The target was the protease core of human calpain-13 (UniProt Q6MZZ7), and the binder was a 126-residue nanobody.

Target sequence: TFKDETFPAADSSIGQKLLQEKRLSNVIWKRPQDLPGGPPHFILDDISRFDIQQGGAADCWFLAALGSLTQNPQYRQKILMVQSFSHQYAGIFRFRFWQCGQWVEVVIDDRLPVQGDKCLFVRPRHQNQEFWPCLLEKAYAKLLGSYSDLHYGFLEDALVDLTGGVITNIHLHSSPVDLVKAVKTATKAGSLITCATPSGPTDTAQAMENGLVSLHAYTVTGAEQIQYRRGWEEIISLWNPWGWGEAEWRGRWSDGSQEWEETCDPRKSQLHKKREDGEFWMSCQDFQQKFIAMFICSEI

Starting nanobody sequence: QVQLVESGGGLVQPGGSLRLSCAASGFTSDPFRTYTLGWFRQAPGQGLEAVAAITHSGGRTSYADSVKGRFTISRDNSKNTLYLQMNSLRAEDTAVYYCAAYPSYGTYYTDMYDYWGQGTLVTVSS

Structure prediction before any mutation:
């Protein structure tokens, strides 16, 4: 099986920042076949943002962009390509990123850094052993230099590296914006949409009492006008790349809130799916108060 | 309230070096180490240009093409100070240099930055 000499299964590929900050020792690199949980898959079903679960790297800026990308079939196809752990498998995987005006292929072996039976960084979701997110994160780490180089990057860079597109930056506290129109227009155009919460009391992302995570990037997944109390409210949906169950918004329109019980909108069951998957709704008013920035990445 | 004060500007010959500093103070709820920081410049008769940006942790930097390889942005979170090391200076680098701060995840667009210093003049002339 292939062994990548340019991004080896060694501490150099992790980088000193994460080795020191996480006090990592005895890091073992394993191929997905050597992990517990059954036969590995590159893609098990269709590609979904819910296949992504952030691990030990502080790379929500990349994973939020990736979450948005999963909704665009042309970018998915360009970046992920058709690959498997069975047909013509040799322990080699390929991905594409936009670099300096052109698509660049990044080749990796499938040895992933683990501690015990657990991937240190992005993890396969549940027991389905689906590895495209882990391998794509490794490829991006290789592109940037190491897993340590994934630590808190620029939100614009991930969006451009995945698309080659043009960024619109929106400061939510200083710019008037029609959020529903902006999100629907961008979604219809196939644009990627991410957003960020402001800093909190520490220099790392932390769950807050209201369920949001400070200093953190989210995917914007939709926006709607919804019928409420004989009128209309504007709501926006977000996805947290931490994955399921860790922190979700607890305010208006959150999972299980009275707003969902009271609405008579015929789309209620389509819009409100009670899953602990990191996706939630909130009012656009709360979004504009609690978030600081939204980024839209559009085709040229 | 957050205050940023630049220093280290002055007159220098082409090919020379300068180091700019930006001292930050006035943080009440969000510490300096949580802010993205940037250096911006404005030459006479021109608009504001992004020069360099650095993430809150210091792990990522971004540079304008015109300064790559010559300028280095850095920060010392223990001293609440941002730096710009400018080497191989050219006449085109003559401008007022501003430091700026943004209280969140990294961006390098000027419209996103909330807090600005008063600027320090750099003149590159023989």
């Amino acid at each position: 099986t292939f062994k990548d000499e340019t991004f080896p299964a060694a501490d150099s590929s992790i980088g000193q920042k994460l080795l020191q900050e996480k006090r990592l020792s005895n890091v073992i690199w394993k191929r997905p076949q050597d992990l517990p949980g059954g036969p590995p898959h590159f893609i098990l079903d269709d590609i979904s943002r819910f296949d992504i679960q952030q691990g030990g790297a502080a790379d929500c800026w990349f994973l939020a962009a990736l979450g948005s990308l999963t909704q665009n079939p042309q970018y998915r196809q360009k970046i992920l390509m058709v690959q498997s752990f069975s047909h013509q498998y040799a322990g080699i995987f390929r991905f594409r990123f936009w670099q300096c005006g052109q698509w660049v292929e990044v080749v990796i072996d499938d040895r992933l850094p683990v501690q015990g039976d657990k991937c240190l960084f992005v993890r396969p979701r549940h027991q389905n052993q689906e590895f495209w997110p882990c391998l794509l994160e490794k490829a991006y780490a290789k592109l940037l230099g190491s897993y340590s180089d994934l630590h808190y990057g620029f939100l614009e860079d991930a969006l451009v590296d995945l698309t080659g597109g043009v960024i619109t930056n929106i400061h939510l506290h200083s710019s008037p914006v029609d959020l529903v129109k902006a999100v629907k227009t961008a979604t219809k155009a196939g644009s990627l949409i991410t957003c960020a919460t402001p800093s909190g009391p520490t220099d790392t992302a932390q769950a807050m009492e209201n369920g949001l995570v400070s200093l953190h990037a989210y995917t914007v997944t939709g926006a709607e006008q919804i019928q409420y109390r004989r009128g209309w409210e504007e709501i926006i949906s977000l996805w947290n790349p931490w994955g399921w169950g860790e922190a979700e918004w607890r305010g208006r329109w959150s999972d299980g809130s009275q707003e969902w019980e009271e609405t008579c909108d015929p789309r209620k069951s389509q819009l409100h799916k009670k899953r602990e998957d990191g996706e939630f709704w909130m009012s656009c008013q709360d979004f504009q108060q609690k978030f600081i920035a939204m980024f839209i990445c559009s085709e040229i | 309230q957050v205050q940023l004060v630049e220093s280290g500007g002055g007159l220098v010959q082409p090919g020379g070096s300068l180091r700019l500093s930006c001292a930050a103070s006035g943080f009440t709820s969000d510490p300096f180490r949580t802010y993205t920081l940037g250096w911006f410049r404005q030459a006479p008769g021109q608009g504001l240009e992004a020069v360099a940006a650095i993430t809150h942790s210091g792990g990522r930097t971004s540079y304008a093409d015109s300064v790559k390889g010559r300028f280095t942005i850095s920060r010392d979170n223990s001293k609440n100070t941002l730096y710009l090391q400018m080497n191989s200076l050219r006449a085109e680098d003559t401008a007022v240099y501003y430091c700026a701060a943004y209280p969140s995840y990294g961006t390098y667009y000027t419209d996103m930055y909330d807090y600005w210093g008063q600027g320090t003049l750099v003149t590159v002339s023989s």

The site comprised the target's Thr197–Asp203 loop, the stretch from Tyr152 to Asp157 with nearby Trp61 and Leu215, and a strand surface around Asn169, His171 and Ile292. Residues are numbered sequentially along each chain, without an antibody numbering scheme. All structures and binding changes described here were computed, not observed experimentally.

## Candidate 1: position 34

Threonine 34 in CDR1 was mutated to glutamine. The threonine hydrogen-bonded to target Ser199 through both side chain and backbone, and lay against Thr202 and Asp203. The candidate was predicted to bind far worse than the start and was dropped.

Gln34 bonded to the target backbone from Gly200 to Thr202 but gave up the side-chain bond to Ser199. In CDR3, Ser104 and Gly106 lost backbone bonds to target Ser199 and Leu155, respectively, suggesting that the longer side chain shifted how the nanobody sat.

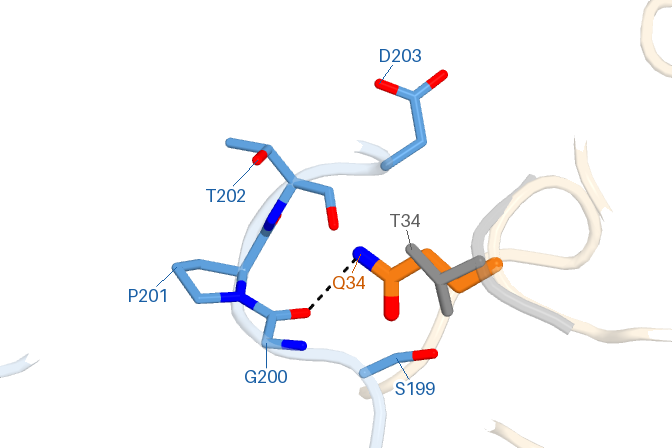
Threonine 34 (gray) to glutamine (orange), with target residues Ser199 to Asp203 in blue. Dashes in these pictures mark polar contacts in a single prediction; the text goes by what most predictions agree on, which may be fewer bonds.

## Candidate 2: positions 31 and 35

Proline 31 was mutated to valine and tyrosine 35 to aspartate, both in CDR1. Pro31 rested on target Pro201, whereas Tyr35 had no consistent target contact. The pair ranked far lower than the start and was discarded.

No reliable binding pose emerged, so contacts could not explain the result. Losing the proline's rigidity or the tyrosine's packing within the nanobody may have disturbed the loop.

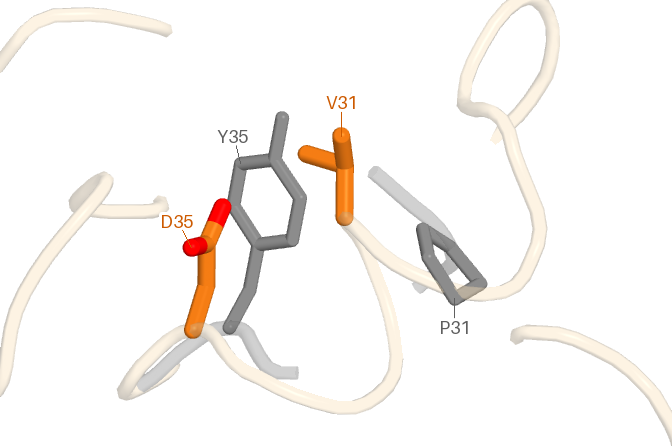
Proline 31 to valine and tyrosine 35 to aspartate, with the previous binder overlaid on the new pose and no target residue near enough to draw.

## Candidate 3: positions 31 and 60

Proline 31 to valine, beside target Pro201, was combined with arginine 60 to leucine in CDR2. Arg60 formed a salt bridge with target Asp157, bonded to the Asp149 backbone and touched Gly153. The calculation strongly disfavored this candidate, and the start remained the best design so far.

The nanobody could not be placed with confidence. Leucine cannot reproduce arginine's polar interactions, but neither mutation was tested alone.

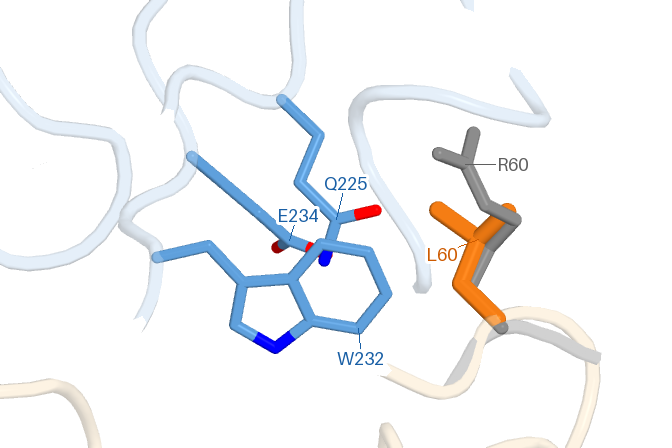
Arginine 60 to leucine, with the previous binder overlaid on the new pose and target Gln225, Trp232 and Glu234 drawn.

## Candidate 4: position 62

Serine 62, a CDR2 residue touching target Phe154, was mutated to tryptophan. This candidate was predicted to bind better and became the best design so far.

Trp62 met the same phenylalanine, and contacts elsewhere were unchanged. Its broad indole ring probably covered this nonpolar side chain more fully than the small, polar serine had.

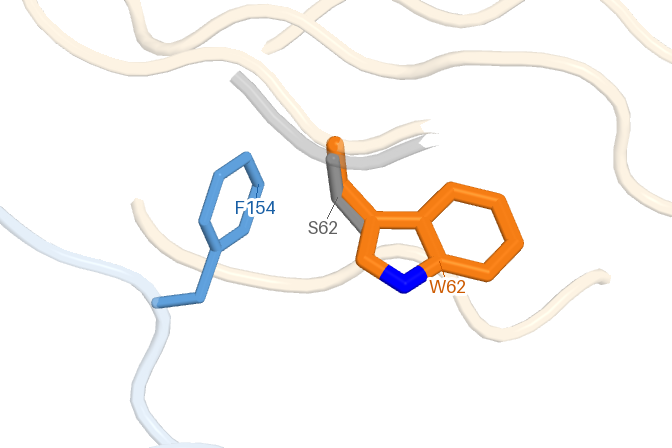
Serine 62 to tryptophan, beside target Phe154.

## Candidate 5: position 102

Tyrosine 102 in CDR3, which lay against target Ile292, was mutated to isoleucine. The candidate ranked about level with the Trp62 design and was not kept.

Ile102 still touched Ile292, suggesting that an aliphatic side chain could replace the ring. Elsewhere, binder Ser57 gained a hydrogen bond to target Lys17, while Ser104 lost its bond to the target's Thr197 backbone.

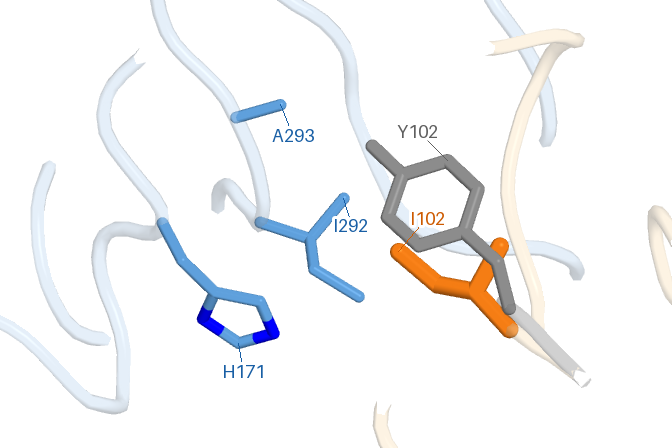
Tyrosine 102 to isoleucine, with target His171, Ile292 and Ala293.

## Candidate 6: position 55

Threonine 55 in CDR2, another neighbor of target Phe154, was mutated to valine. Predicted binding was essentially unchanged, and threonine was retained.

The similarly shaped valine contacted target Gly153 as well as Phe154, so the hydroxyl seemed dispensable. Any gain in packing may have been offset by losses elsewhere, including the salt bridge from binder Arg60 to target Asp157.

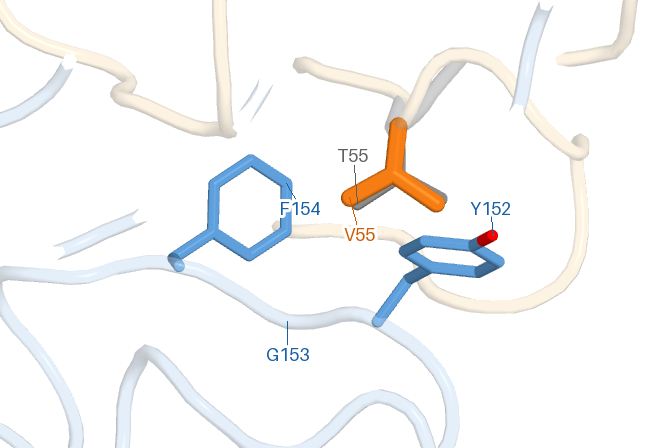
Threonine 55 to valine, with target Tyr152, Gly153 and Phe154.

## Candidate 7: position 104

Serine 104 in CDR3 was mutated to asparagine. Its hydroxyl bonded to the backbone of target Thr197, and its own backbone bonded to Ser199. The candidate ranked lower than the best design so far and was set aside.

Asn104 kept the Thr197 bond and touched Pro198, but lost the Ser199 bond. Neighboring Tyr105 lost contact with target Trp61, although it gained a bond to the Leu215 backbone. The larger side chain probably crowded this part of the interface.

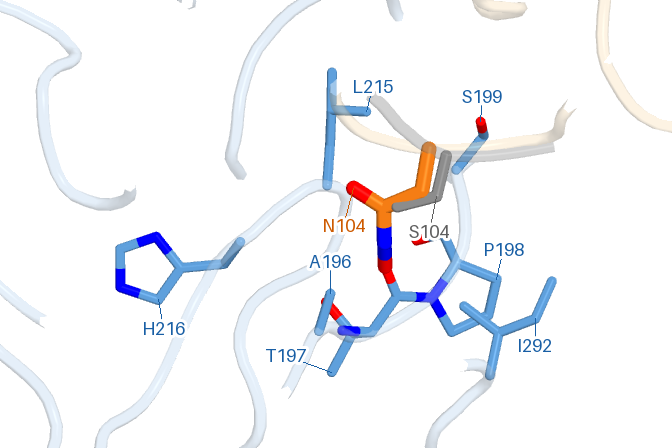
Serine 104 to asparagine, with target Ala196 to Ser199, Leu215, His216 and Ile292.

## Candidate 8: position 104

Serine 104, with its bonds to target Thr197 and Ser199, was next mutated to glycine. The calculation favored this candidate, and Gly104 was carried forward alongside Trp62.

Glycine surrendered the Thr197 bond but preserved the backbone bond to Ser199, and binder Thr55 gained contact with target Gly153. Taken with the asparagine result, this suggested that small size or backbone freedom mattered more here than a side-chain hydrogen bond.

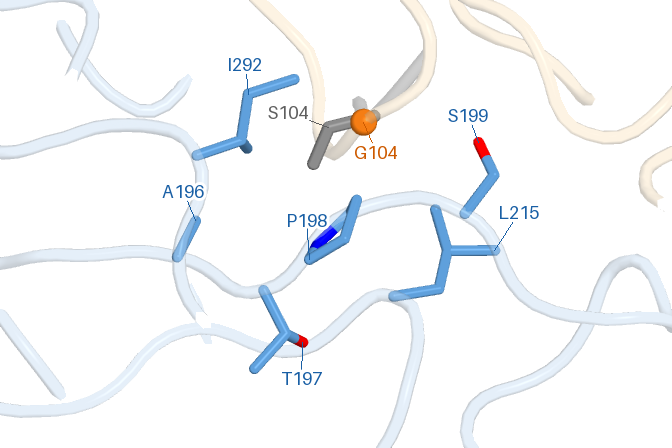
Serine 104 to glycine, with target Ala196 to Ser199, Leu215 and Ile292.

## Candidate 9: positions 104 and 112

Glycine 104 was mutated to glutamine and methionine 112 to threonine, both in CDR3. Gly104 bonded to target Ser199, while Met112 lay across Asn169, Ile170, His171 and Ala293. The pair was predicted to bind far worse and was not adopted.

The model gave no dependable arrangement of the complex. Glutamine may have been too bulky, or threonine too short to cover the target's strands, but their effects could not be separated.

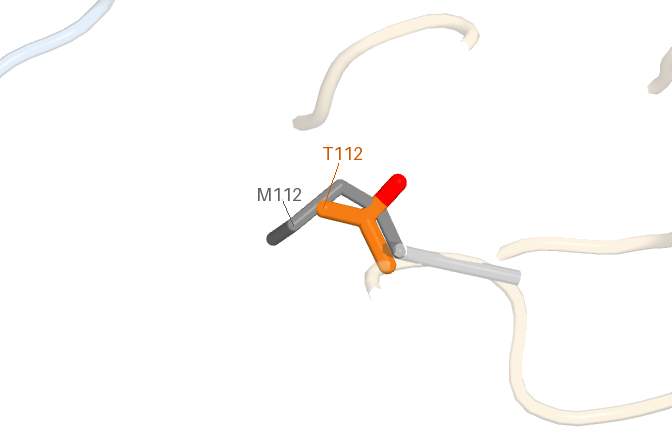
Methionine 112 to threonine, with the previous binder overlaid on the new pose and no target residue close enough to show.

## Candidate 10: positions 102 and 114

Tyrosine 102 was mutated to asparagine and aspartate 114 to threonine. These CDR3 residues respectively touched target Ile292 and hydrogen-bonded to His171. The candidate ranked far lower, leaving the best design so far unchanged.

Both replacements only grazed those partners, and a new bond from binder Asp111 to target Asn169 evidently did not compensate. Reduced nonpolar packing, the missing histidine bond or both could have been responsible.

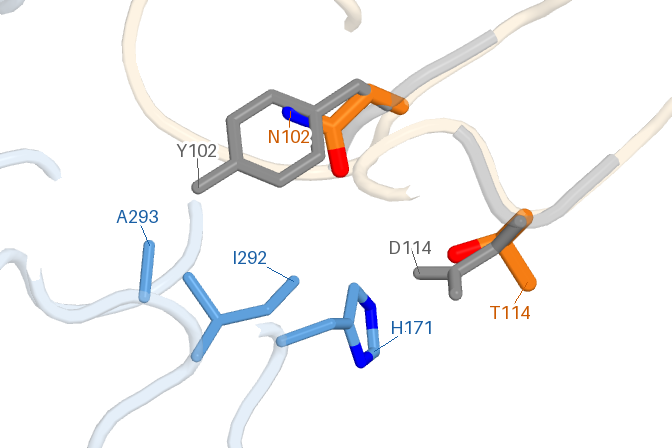
Tyrosine 102 to asparagine and aspartate 114 to threonine, with target His171, Ile292 and Ala293.

## Candidate 11: positions 102 and 104

Tyrosine 102, on target Ile292, was mutated to glutamine, and glycine 104, bonded to target Ser199, to asparagine. This combination was strongly disfavored by the calculation and was discarded.

Gln102 made no lasting target contact. Asn104 touched Ile292, but both it and binder Pro103 lost a backbone bond to Ser199. This was consistent with crowding at position 104, although the glutamine may also have contributed.

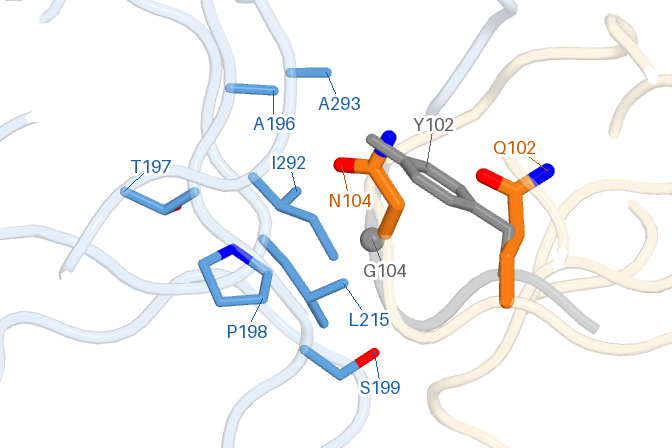
Tyrosine 102 to glutamine and glycine 104 to asparagine, with target Ala196 to Ser199, Leu215, Ile292 and Ala293.

## Candidate 12: positions 30 and 102

Aspartate 30 in CDR1 was mutated to tyrosine, together with tyrosine 102 to histidine. The old residues touched target Ser199 and Ile292, respectively. The candidate ranked slightly higher, and both mutations entered the best design so far.

Tyr30 extended over target Ser199 and Gly200, while His102 kept a ring against Ile292. Wider coverage of the target loop might explain the small gain, but neither mutation was isolated.

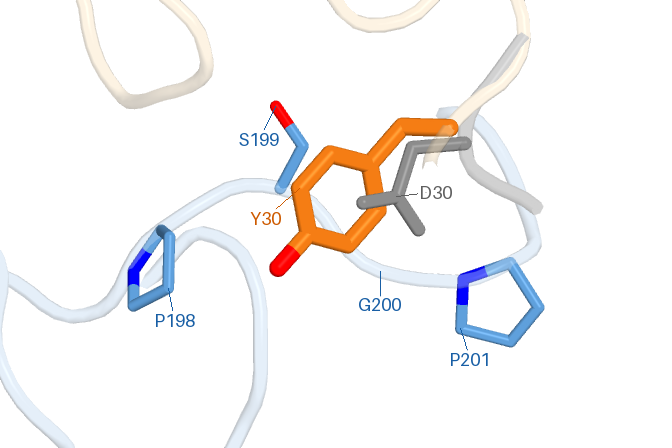
Aspartate 30 to tyrosine, with target Pro198 to Pro201.

## Candidate 13: position 109

Tyrosine 109 in CDR3 was mutated to histidine. It lay against target Glu156, Ile167 and Asn169, with its backbone bonded to Glu156. The calculation showed no clear preference, and tyrosine stayed.

His109 kept the backbone bond and the Asn169 contact, suggesting that the tyrosine's additional packing contributed little.

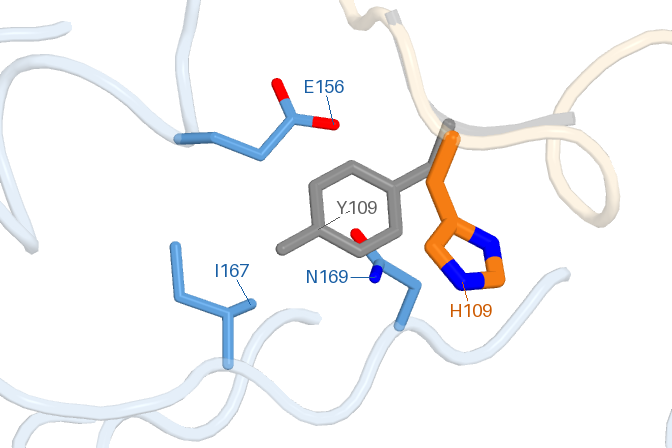
Tyrosine 109 to histidine, with target Glu156, Ile167 and Asn169.

## Candidate 14: position 33

Arginine 33 in CDR1, which rested against target Asp203, was mutated to asparagine. The candidate was predicted to bind about equally well and was not carried forward.

Asn33 scarcely reached Asp203. The arginine had formed no salt bridge there, which may explain why losing its charge and length mattered little.

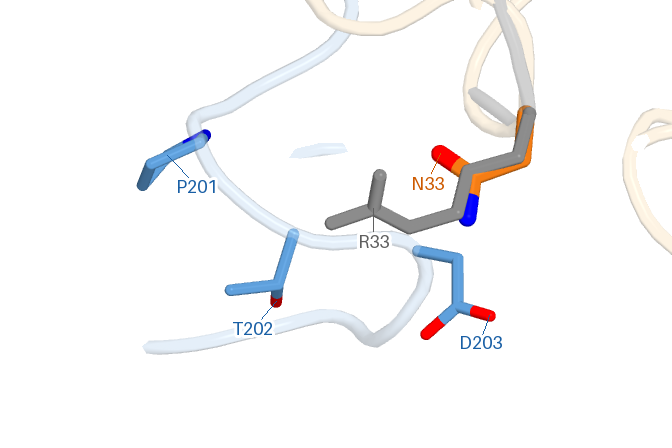
Arginine 33 to asparagine, with target Pro201, Thr202 and Asp203.

## Overall result and target preferences

Candidate 12 was the best design overall, differing from the start by Tyr30, Trp62, His102 and Gly104. It was predicted to bind far better than the start, with a confidently modelled interface.

Final nanobody sequence: QVQLVESGGGLVQPGGSLRLSCAASGFTSYPFRTYTLGWFRQAPGQGLEAVAAITHSGGRTWYADSVKGRFTISRDNSKNTLYLQMNSLRAEDTAVYYCAAHPGYGTYYTDMYDYWGQGTLVTVSS

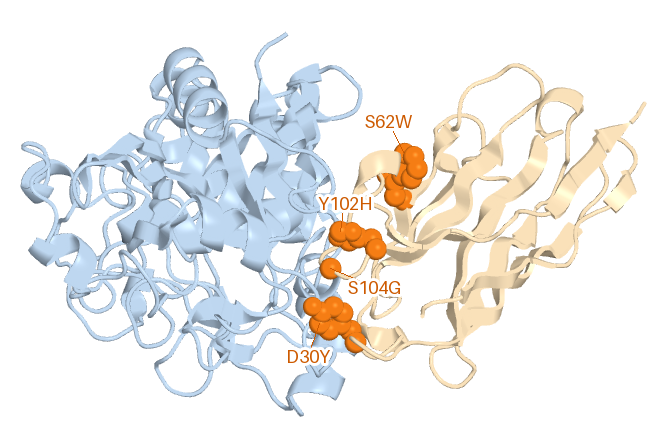
The final complex, with the target pale blue, the binder pale orange and side chains that differ from the start as orange spheres.

The predictions favored a close fit to target Ser199, with threonine at binder position 34 and backbone bonds from Pro103 and a glycine at 104. They also favored a large aromatic residue at 62 against target Phe154. Tyrosine, isoleucine or histidine at 102 maintained contact with target Ile292, and positions 33, 55 and 109 tolerated the replacements tried.

The modelled interface also rested on residues never varied alone. Aromatic Tyr105 sat among target Trp61, Tyr152 and Leu215, and nonpolar Met112 covered the strands. Polar Arg60 and Tyr108 engaged target Asp157, Thr107 bonded to Glu156, and Asp114 bonded to His171.

The predictions argued against glutamine at 34 and side chains larger than serine at 104. On the weaker evidence of paired mutations, they also disfavored amide side chains at 102 and the replacements tried for Pro31, Tyr35, Arg60, Met112 and Asp114.